A binder at this site had to cover exposed aromatic side chains on a set of strands while also accommodating loops crowded with charges of both signs. The target was a bacterial DUF4279 domain-containing protein, and the binder a nanobody. Every structure here was predicted, and every effect on binding was judged from a model's assessment of the interface, not measured.

Target sequence: MNTFRFKISLRFFGSSFDPSDLSTELGIKPTRMWKAGERRTTPKGRELEGIYDESYCTFNIERHGEENLSETLERALASFGQYKDIFHRICIEGGRIEFFIGWFSVGNSGDTLPYKLMSKLAELEIDLALDVYGSNETCVETGTEEVE

Starting nanobody: EVQLVESGGGLVEAGGSLRLSCVASGLTSDLEYMAWFRQVPGQEREFVSHIRWLSGSAYYADSVKGRFTISRDNAKNAMYLQMNELKPDDTAVYYCAALYSPTSNLAKPSKYDFWGQGTQVTVSS

Folding the sequences together gives this model.
């Protein structure tokens, strides 16, 4: 049943937080961020029209060793427990927090997310966003760059 | 440079079907979503549907759910909108759009980074 690869990021959206302050508070370097009011750009830095009307910040959540999906999430959630009040403020001000999970499989796959894990997600007000890929062929090396 | 070109619009009787295509060039691996919007003159662009580019996961506006189907072909860098059971209220210019900047509101036109020129769909009663 558990024959899939995964990649996890923690994503923050909201108009009232400063991504640099959040990064400093969490002690984690984001892979991508922008602040509400900044000029919009492509990922490569080319200017687009308009400004961001909400802030964004994303952090990579690394898998340690042979962790499965739920073990990785449990470890990440344990490290974030002390930030409950910050996460709550972001959410009540209209923001959103999610674990964005890339789920890469060949054929049928599945997993169980224990209820204690789900309870901790709810306590920290973090959604799960699952982005599920299936393949008829083995596409094992790089599942994040499928545009050709 | 990302470029999007819509095609497949036209005149169709109510209850009929059309299939729109959006052919893209210059896409990079950072592409998050592609979407269809539509616009009636004098109104703001209205969200129709979006698709998560890599997974193919789709979402629809309530007004088209069950009648329209979005799909994509990664090999051809193409997105499609199959429109069935068309109604006069579906008459609009249809636009495809590409999103590289993650957002909490995928239905808002101002969040999308690149746009096509549009294709007219007219549904006669």

Numbering runs sequentially along each chain, not by an antibody scheme. All changes were in the nanobody, and the partners they touched were the target's.

The first mutant, L54K, replaced a CDR2 leucine that lay against target Tyr133 and Glu146. It scored above the start and became the running best. The lysine kept Tyr133, the pose shifted, and binder Glu32 traded its salt bridge with target Arg11 for one with Arg32. Lysine may have suited the target's nearby acidic tail, though it formed no salt bridge there.

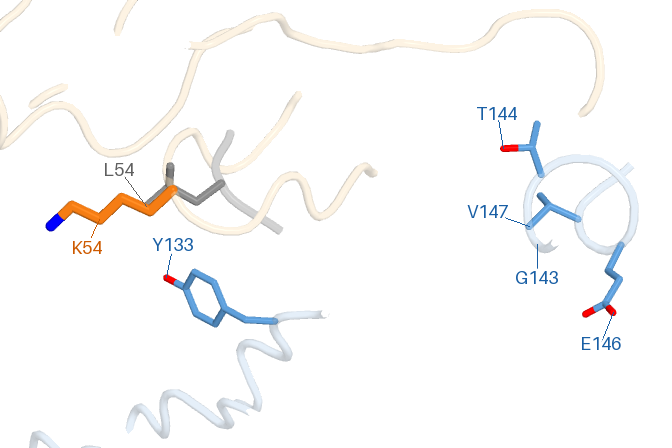
L54K near target Tyr133 and Glu146, with the old side chain gray, the new one orange and target residues blue. Each close-up shows one of several predicted models, with close polar atoms joined by dashes; a bond that most other predictions lack is treated as absent in the text.

D30Q and Y100D altered CDR1 Asp30, which grazed target Arg32 and Pro43, and CDR3 Tyr100, which rested on Pro43 and hydrogen-bonded to Arg32 through its backbone. The calculation strongly disfavored the pair and gave no reliable pose. Losing the ring was one plausible cost.

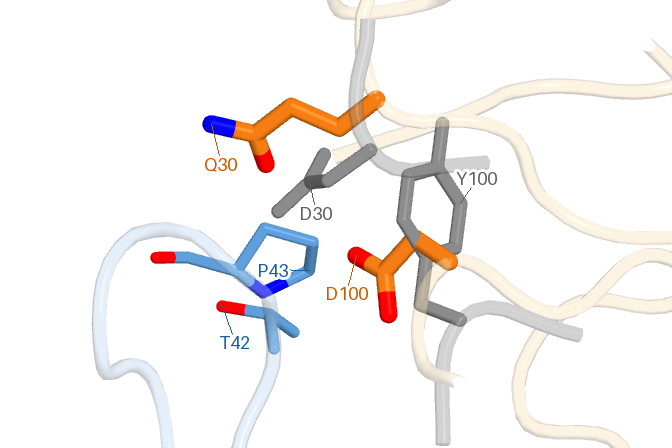
Y100D and D30Q on the earlier pose, beside target Thr42 and Pro43.

D30I came with R52N, at a CDR2 arginine that lay on target Phe100 and formed a salt bridge with Asp131. This mutant scored far below the running best and could not be placed confidently. Asparagine lacks arginine's reach and charge, although neither change was tested alone.

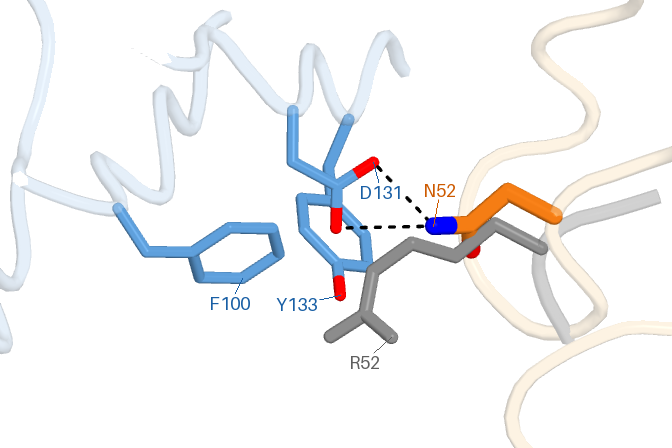
R52N with target Phe100, Asp131 and Tyr133.

Next came S57M, S101Y and D113Q. In CDR2, Ser57 brushed target Asp131 and Val132; in CDR3, Ser101 touched Trp34, while Asp113 paired with Arg40 and touched Leu48. The trio was favored and carried forward. In a shifted pose, Met57 settled on Val132, Gln113 kept Leu48, and Tyr101 contacted Trp34, Arg40 and Tyr52, hydrogen-bonding to Arg40. The added packing probably outweighed the lost salt bridge.

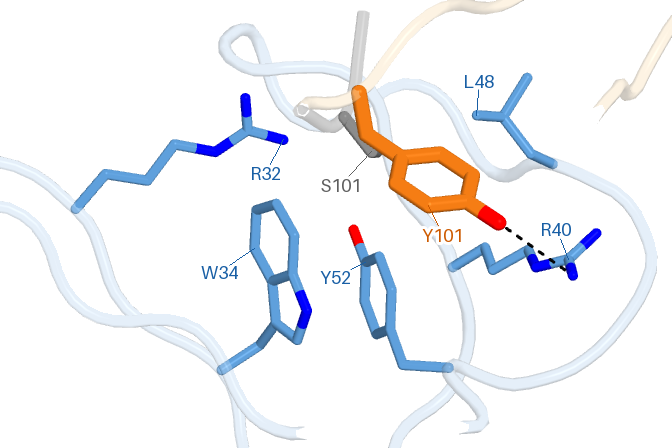
S101Y among target Trp34, Arg40 and Tyr52.

S55V, T103I and S110I replaced hydrogen-bonding residues: CDR2 Ser55 bonded to target Asp131, CDR3 Thr103 to Glu54, and the Ser110 backbone to Arg40. The combination scored far lower, with no dependable pose. Branched hydrocarbons presumably could not substitute for the hydroxyls facing the two carboxylates.

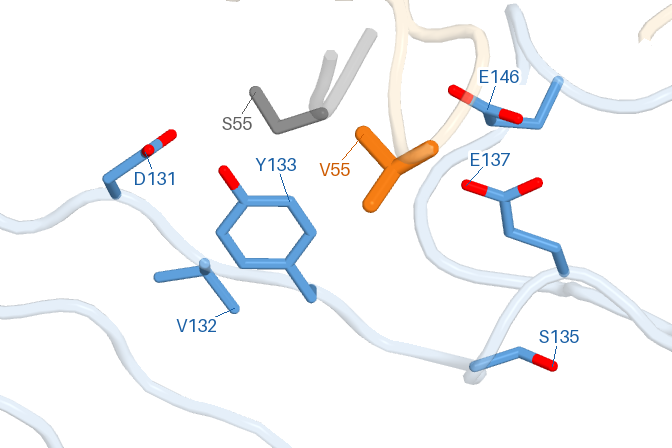
S55V near target Asp131, Val132 and Tyr133.

Y101S took the tyrosine away from target Trp34, Arg40 and Tyr52. The calculation disfavored this reversion. Serine reached only Trp34 and the pose moved, isolating Tyr101 as a contributor to the earlier gain, probably by spanning those neighbors.

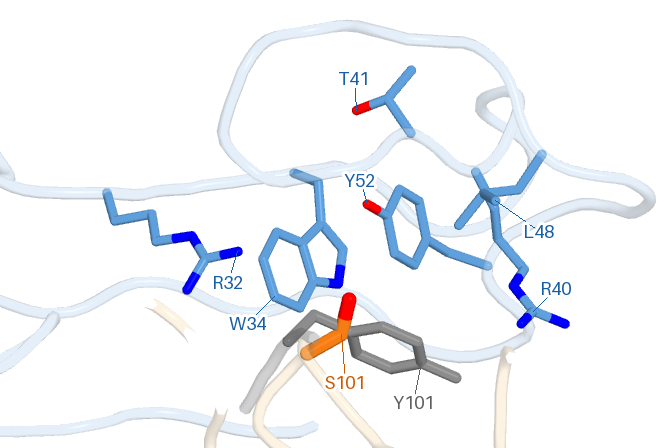
Y101S with target Trp34, Arg40 and Tyr52.

E32I changed a CDR1 glutamate that by then had no steady partner. It scored above the running best and took its place. Isoleucine met target Pro43 and Glu148; binder Arg52 gained a salt bridge to Glu148, and binder Thr28 a hydrogen bond to Arg46. Removing an unpaired negative charge may have let the acidic tail approach.

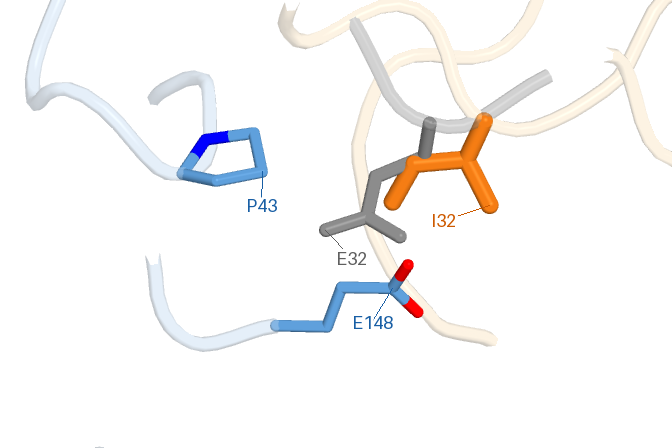
E32I beside target Pro43 and Glu148.

D30L, S55G and F114A touched all three CDRs. Asp30 now hydrogen-bonded to target Thr42 and lay along Pro43 and Lys44, Ser55 held Asp131 and Tyr133, and Phe114 rested on Leu48. This mutant was heavily disfavored. The pose shifted, Leu30 met Thr42 and Leu48 without the hydrogen bond, Gly55 only skimmed its partners, and Ala114 had none. The lost polar contacts were a likely cause.

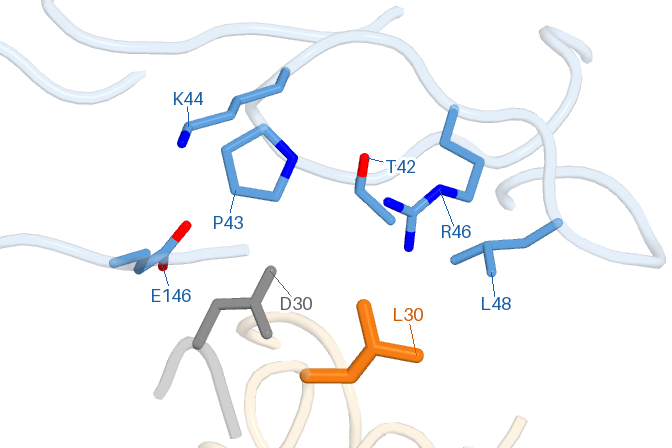
D30L near target Thr42, Pro43, Lys44 and Leu48.

D30E lengthened the acid lying against target Thr42, Pro43 and Lys44. It scored level with the running best and was not kept. Glutamate preserved those contacts and bonded to the Lys44 backbone, but binder Thr28 and Ser29 lost their hydrogen bonds, perhaps an even trade.

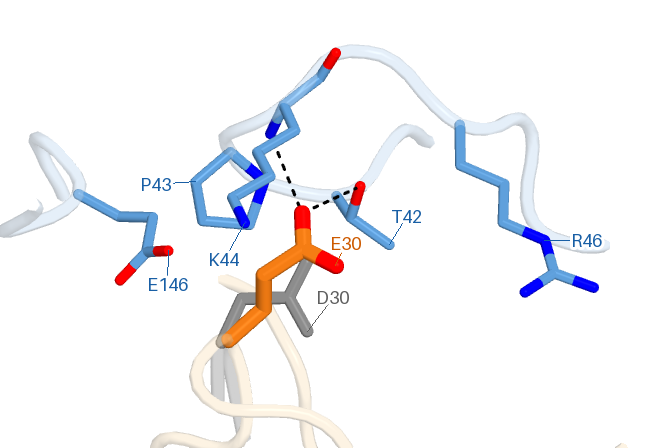
D30E alongside target Thr42, Pro43 and Lys44.

I32P and S55P put prolines where Ile32 touched target Pro43 and Glu148 and Ser55 bonded to Asp131. The calculation disfavored them sharply, leaving the pose uncertain. Besides removing a hydroxyl, the prolines may have distorted the loops.

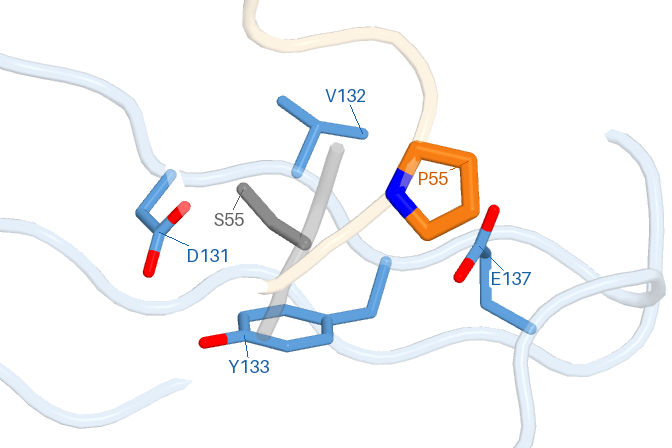
S55P on the earlier pose, near target Asp131 and Tyr133.

P102L replaced the CDR3 proline nestled among target Phe13, Trp34, Tyr56 and Glu148. It scored far below the running best. Leucine retained only Trp34 and Tyr56 in a shifted pose, suggesting that the compact ring fitted this aromatic cluster and helped shape the loop.

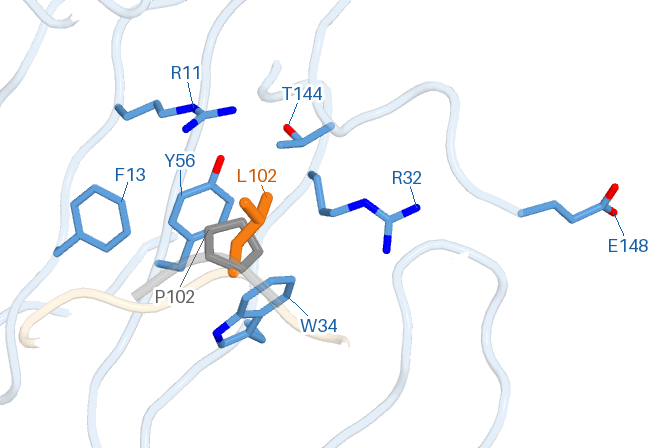
P102L among target Phe13, Trp34, Tyr56 and Glu148.

T28N and M57V altered the CDR1 threonine bonded to target Arg46 and the methionine lying over Asp131 and Val132. Together they were strongly disfavored, and no trustworthy pose emerged. Valine may have been too short for that strand, but either change could have been responsible.

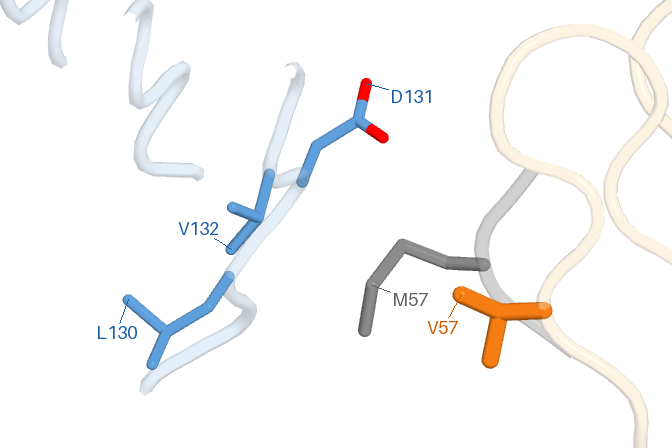
M57V with target Leu130, Asp131 and Val132.

D30E returned with F114G, so that the acid at target Thr42 grew while the ring on Leu48 disappeared. The pair scored higher and became the running best. Glu30 made its earlier contacts plus a salt bridge to target Arg46, which binder Leu27 also reached; Gly114 had no steady partner. Since D30E alone had been neutral, the gain apparently needed F114G, though the contacts did not show how glycine helped.

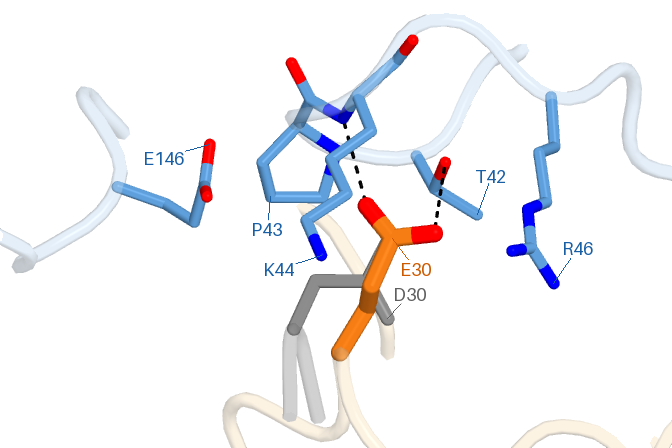
D30E with target Thr42, Lys44 and Arg46.

S104L and K111M changed CDR3 residues facing an acidic patch. Ser104 touched target Phe13 and bonded to Glu54 through side chain and backbone, while Lys111 formed salt bridges with Asp53 and Glu54. The mutant scored far lower. Leu104 lay on Phe13 and Arg96, and Met111 on Asp53, but binder Thr103 and Lys108 also lost their polar links to the patch. Hydrophobic contact seemed a poor replacement for this network.

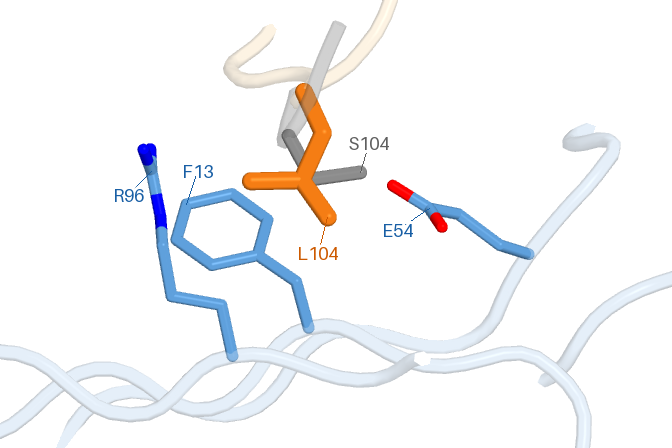
S104L near target Phe13, Glu54 and Arg96.

T103I, now alone, removed a hydroxyl bonded to target Glu54. The calculation disfavored it by a wide margin. Isoleucine merely grazed Phe13, Glu54 and Arg96, and binder Lys108 lost its salt bridge with Asp53. Glu54 probably needed a hydrogen-bond donor here.

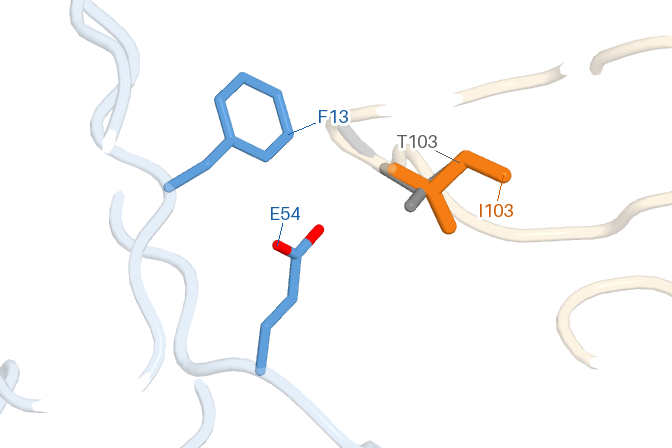
T103I beside target Phe13 and Glu54.

E30K and I32V reversed the charge that engaged target Thr42, Lys44 and Arg46 and trimmed the side chain touching Glu148. They scored far below the running best. The pose shifted, leaving Lys30 brushing Val147 and Val32 without a steady partner. Repulsion from the basic loop was plausible, although valine's share was unknown.

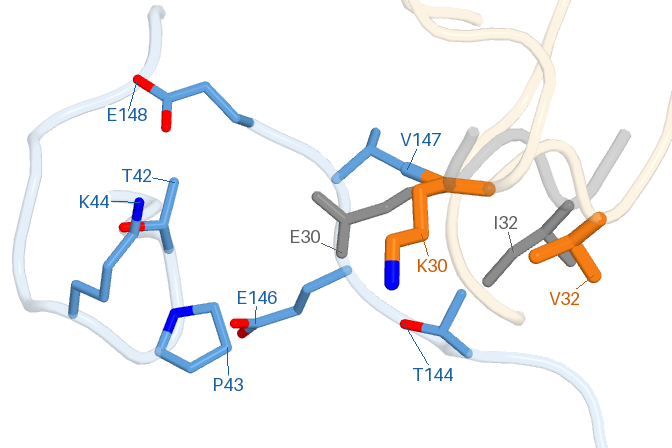
E30K and I32V with target Thr42, Lys44, Val147 and Glu148.

Y101V put a small hydrophobe in place of the ring spanning target Trp34, Arg40 and Tyr52. It was strongly disfavored. Valine kept both aromatic partners but lost Arg40, as did the backbone of binder Ser110. As with serine, the missing features appeared to be tyrosine's reach and its bond to Arg40.

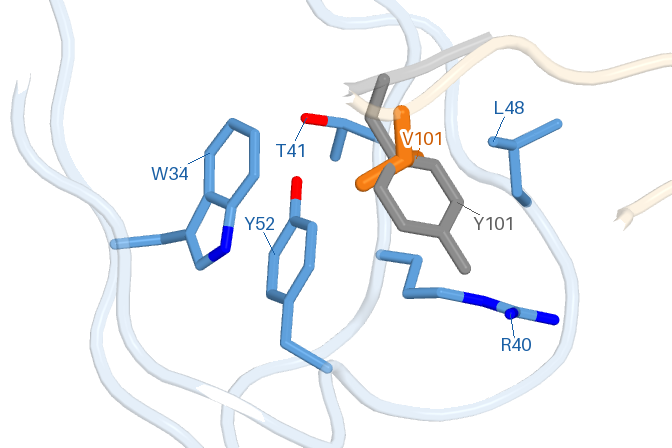
Y101V among target Trp34, Arg40 and Tyr52.

The best design overall carried D30E, E32I, L54K, S57M, S101Y, D113Q and F114G. It scored far above the start, with a confidently predicted interface.

Final nanobody: EVQLVESGGGLVEAGGSLRLSCVASGLTSELIYMAWFRQVPGQEREFVSHIRWKSGMAYYADSVKGRFTISRDNAKNAMYLQMNELKPDDTAVYYCAALYYPTSNLAKPSKYQGWGQGTQVTVSS

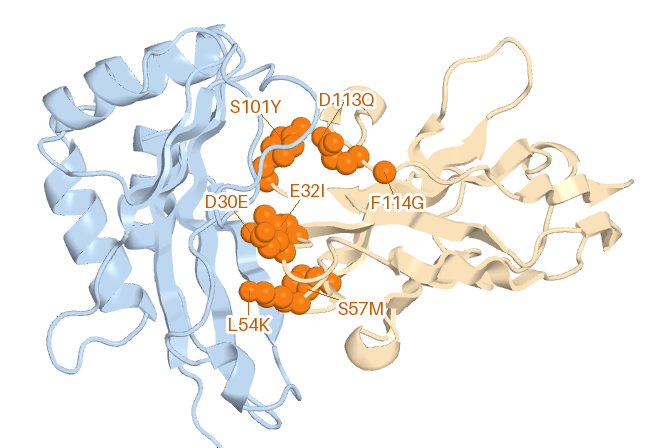
The final complex, with the target pale blue, the binder pale orange and side chains that differ from the start as orange spheres.

The predictions favored a CDR3 that answered both kinds of surface: Pro102 in the target's aromatic cluster, Tyr101 reaching target Arg40, and hydroxyls at 103 and 104 with lysines at 108 and 111 facing target Asp53 and Glu54. In CDR1 they favored an acid at 30 against the basic loop and isoleucine at 32 beside target Glu148. In CDR2 they favored Lys54 on target Tyr133, with Arg52, Ser55 and Met57 around Asp131, though the evidence for those three came only from combined changes. Binder position 114 needed no ring. The things to avoid, by these calculations, were hydrophobes in place of polar partners for the target's acids, a smaller residue at 101, leucine at 102 and, less certainly, a positive charge at 30 or new prolines in CDR1 and CDR2.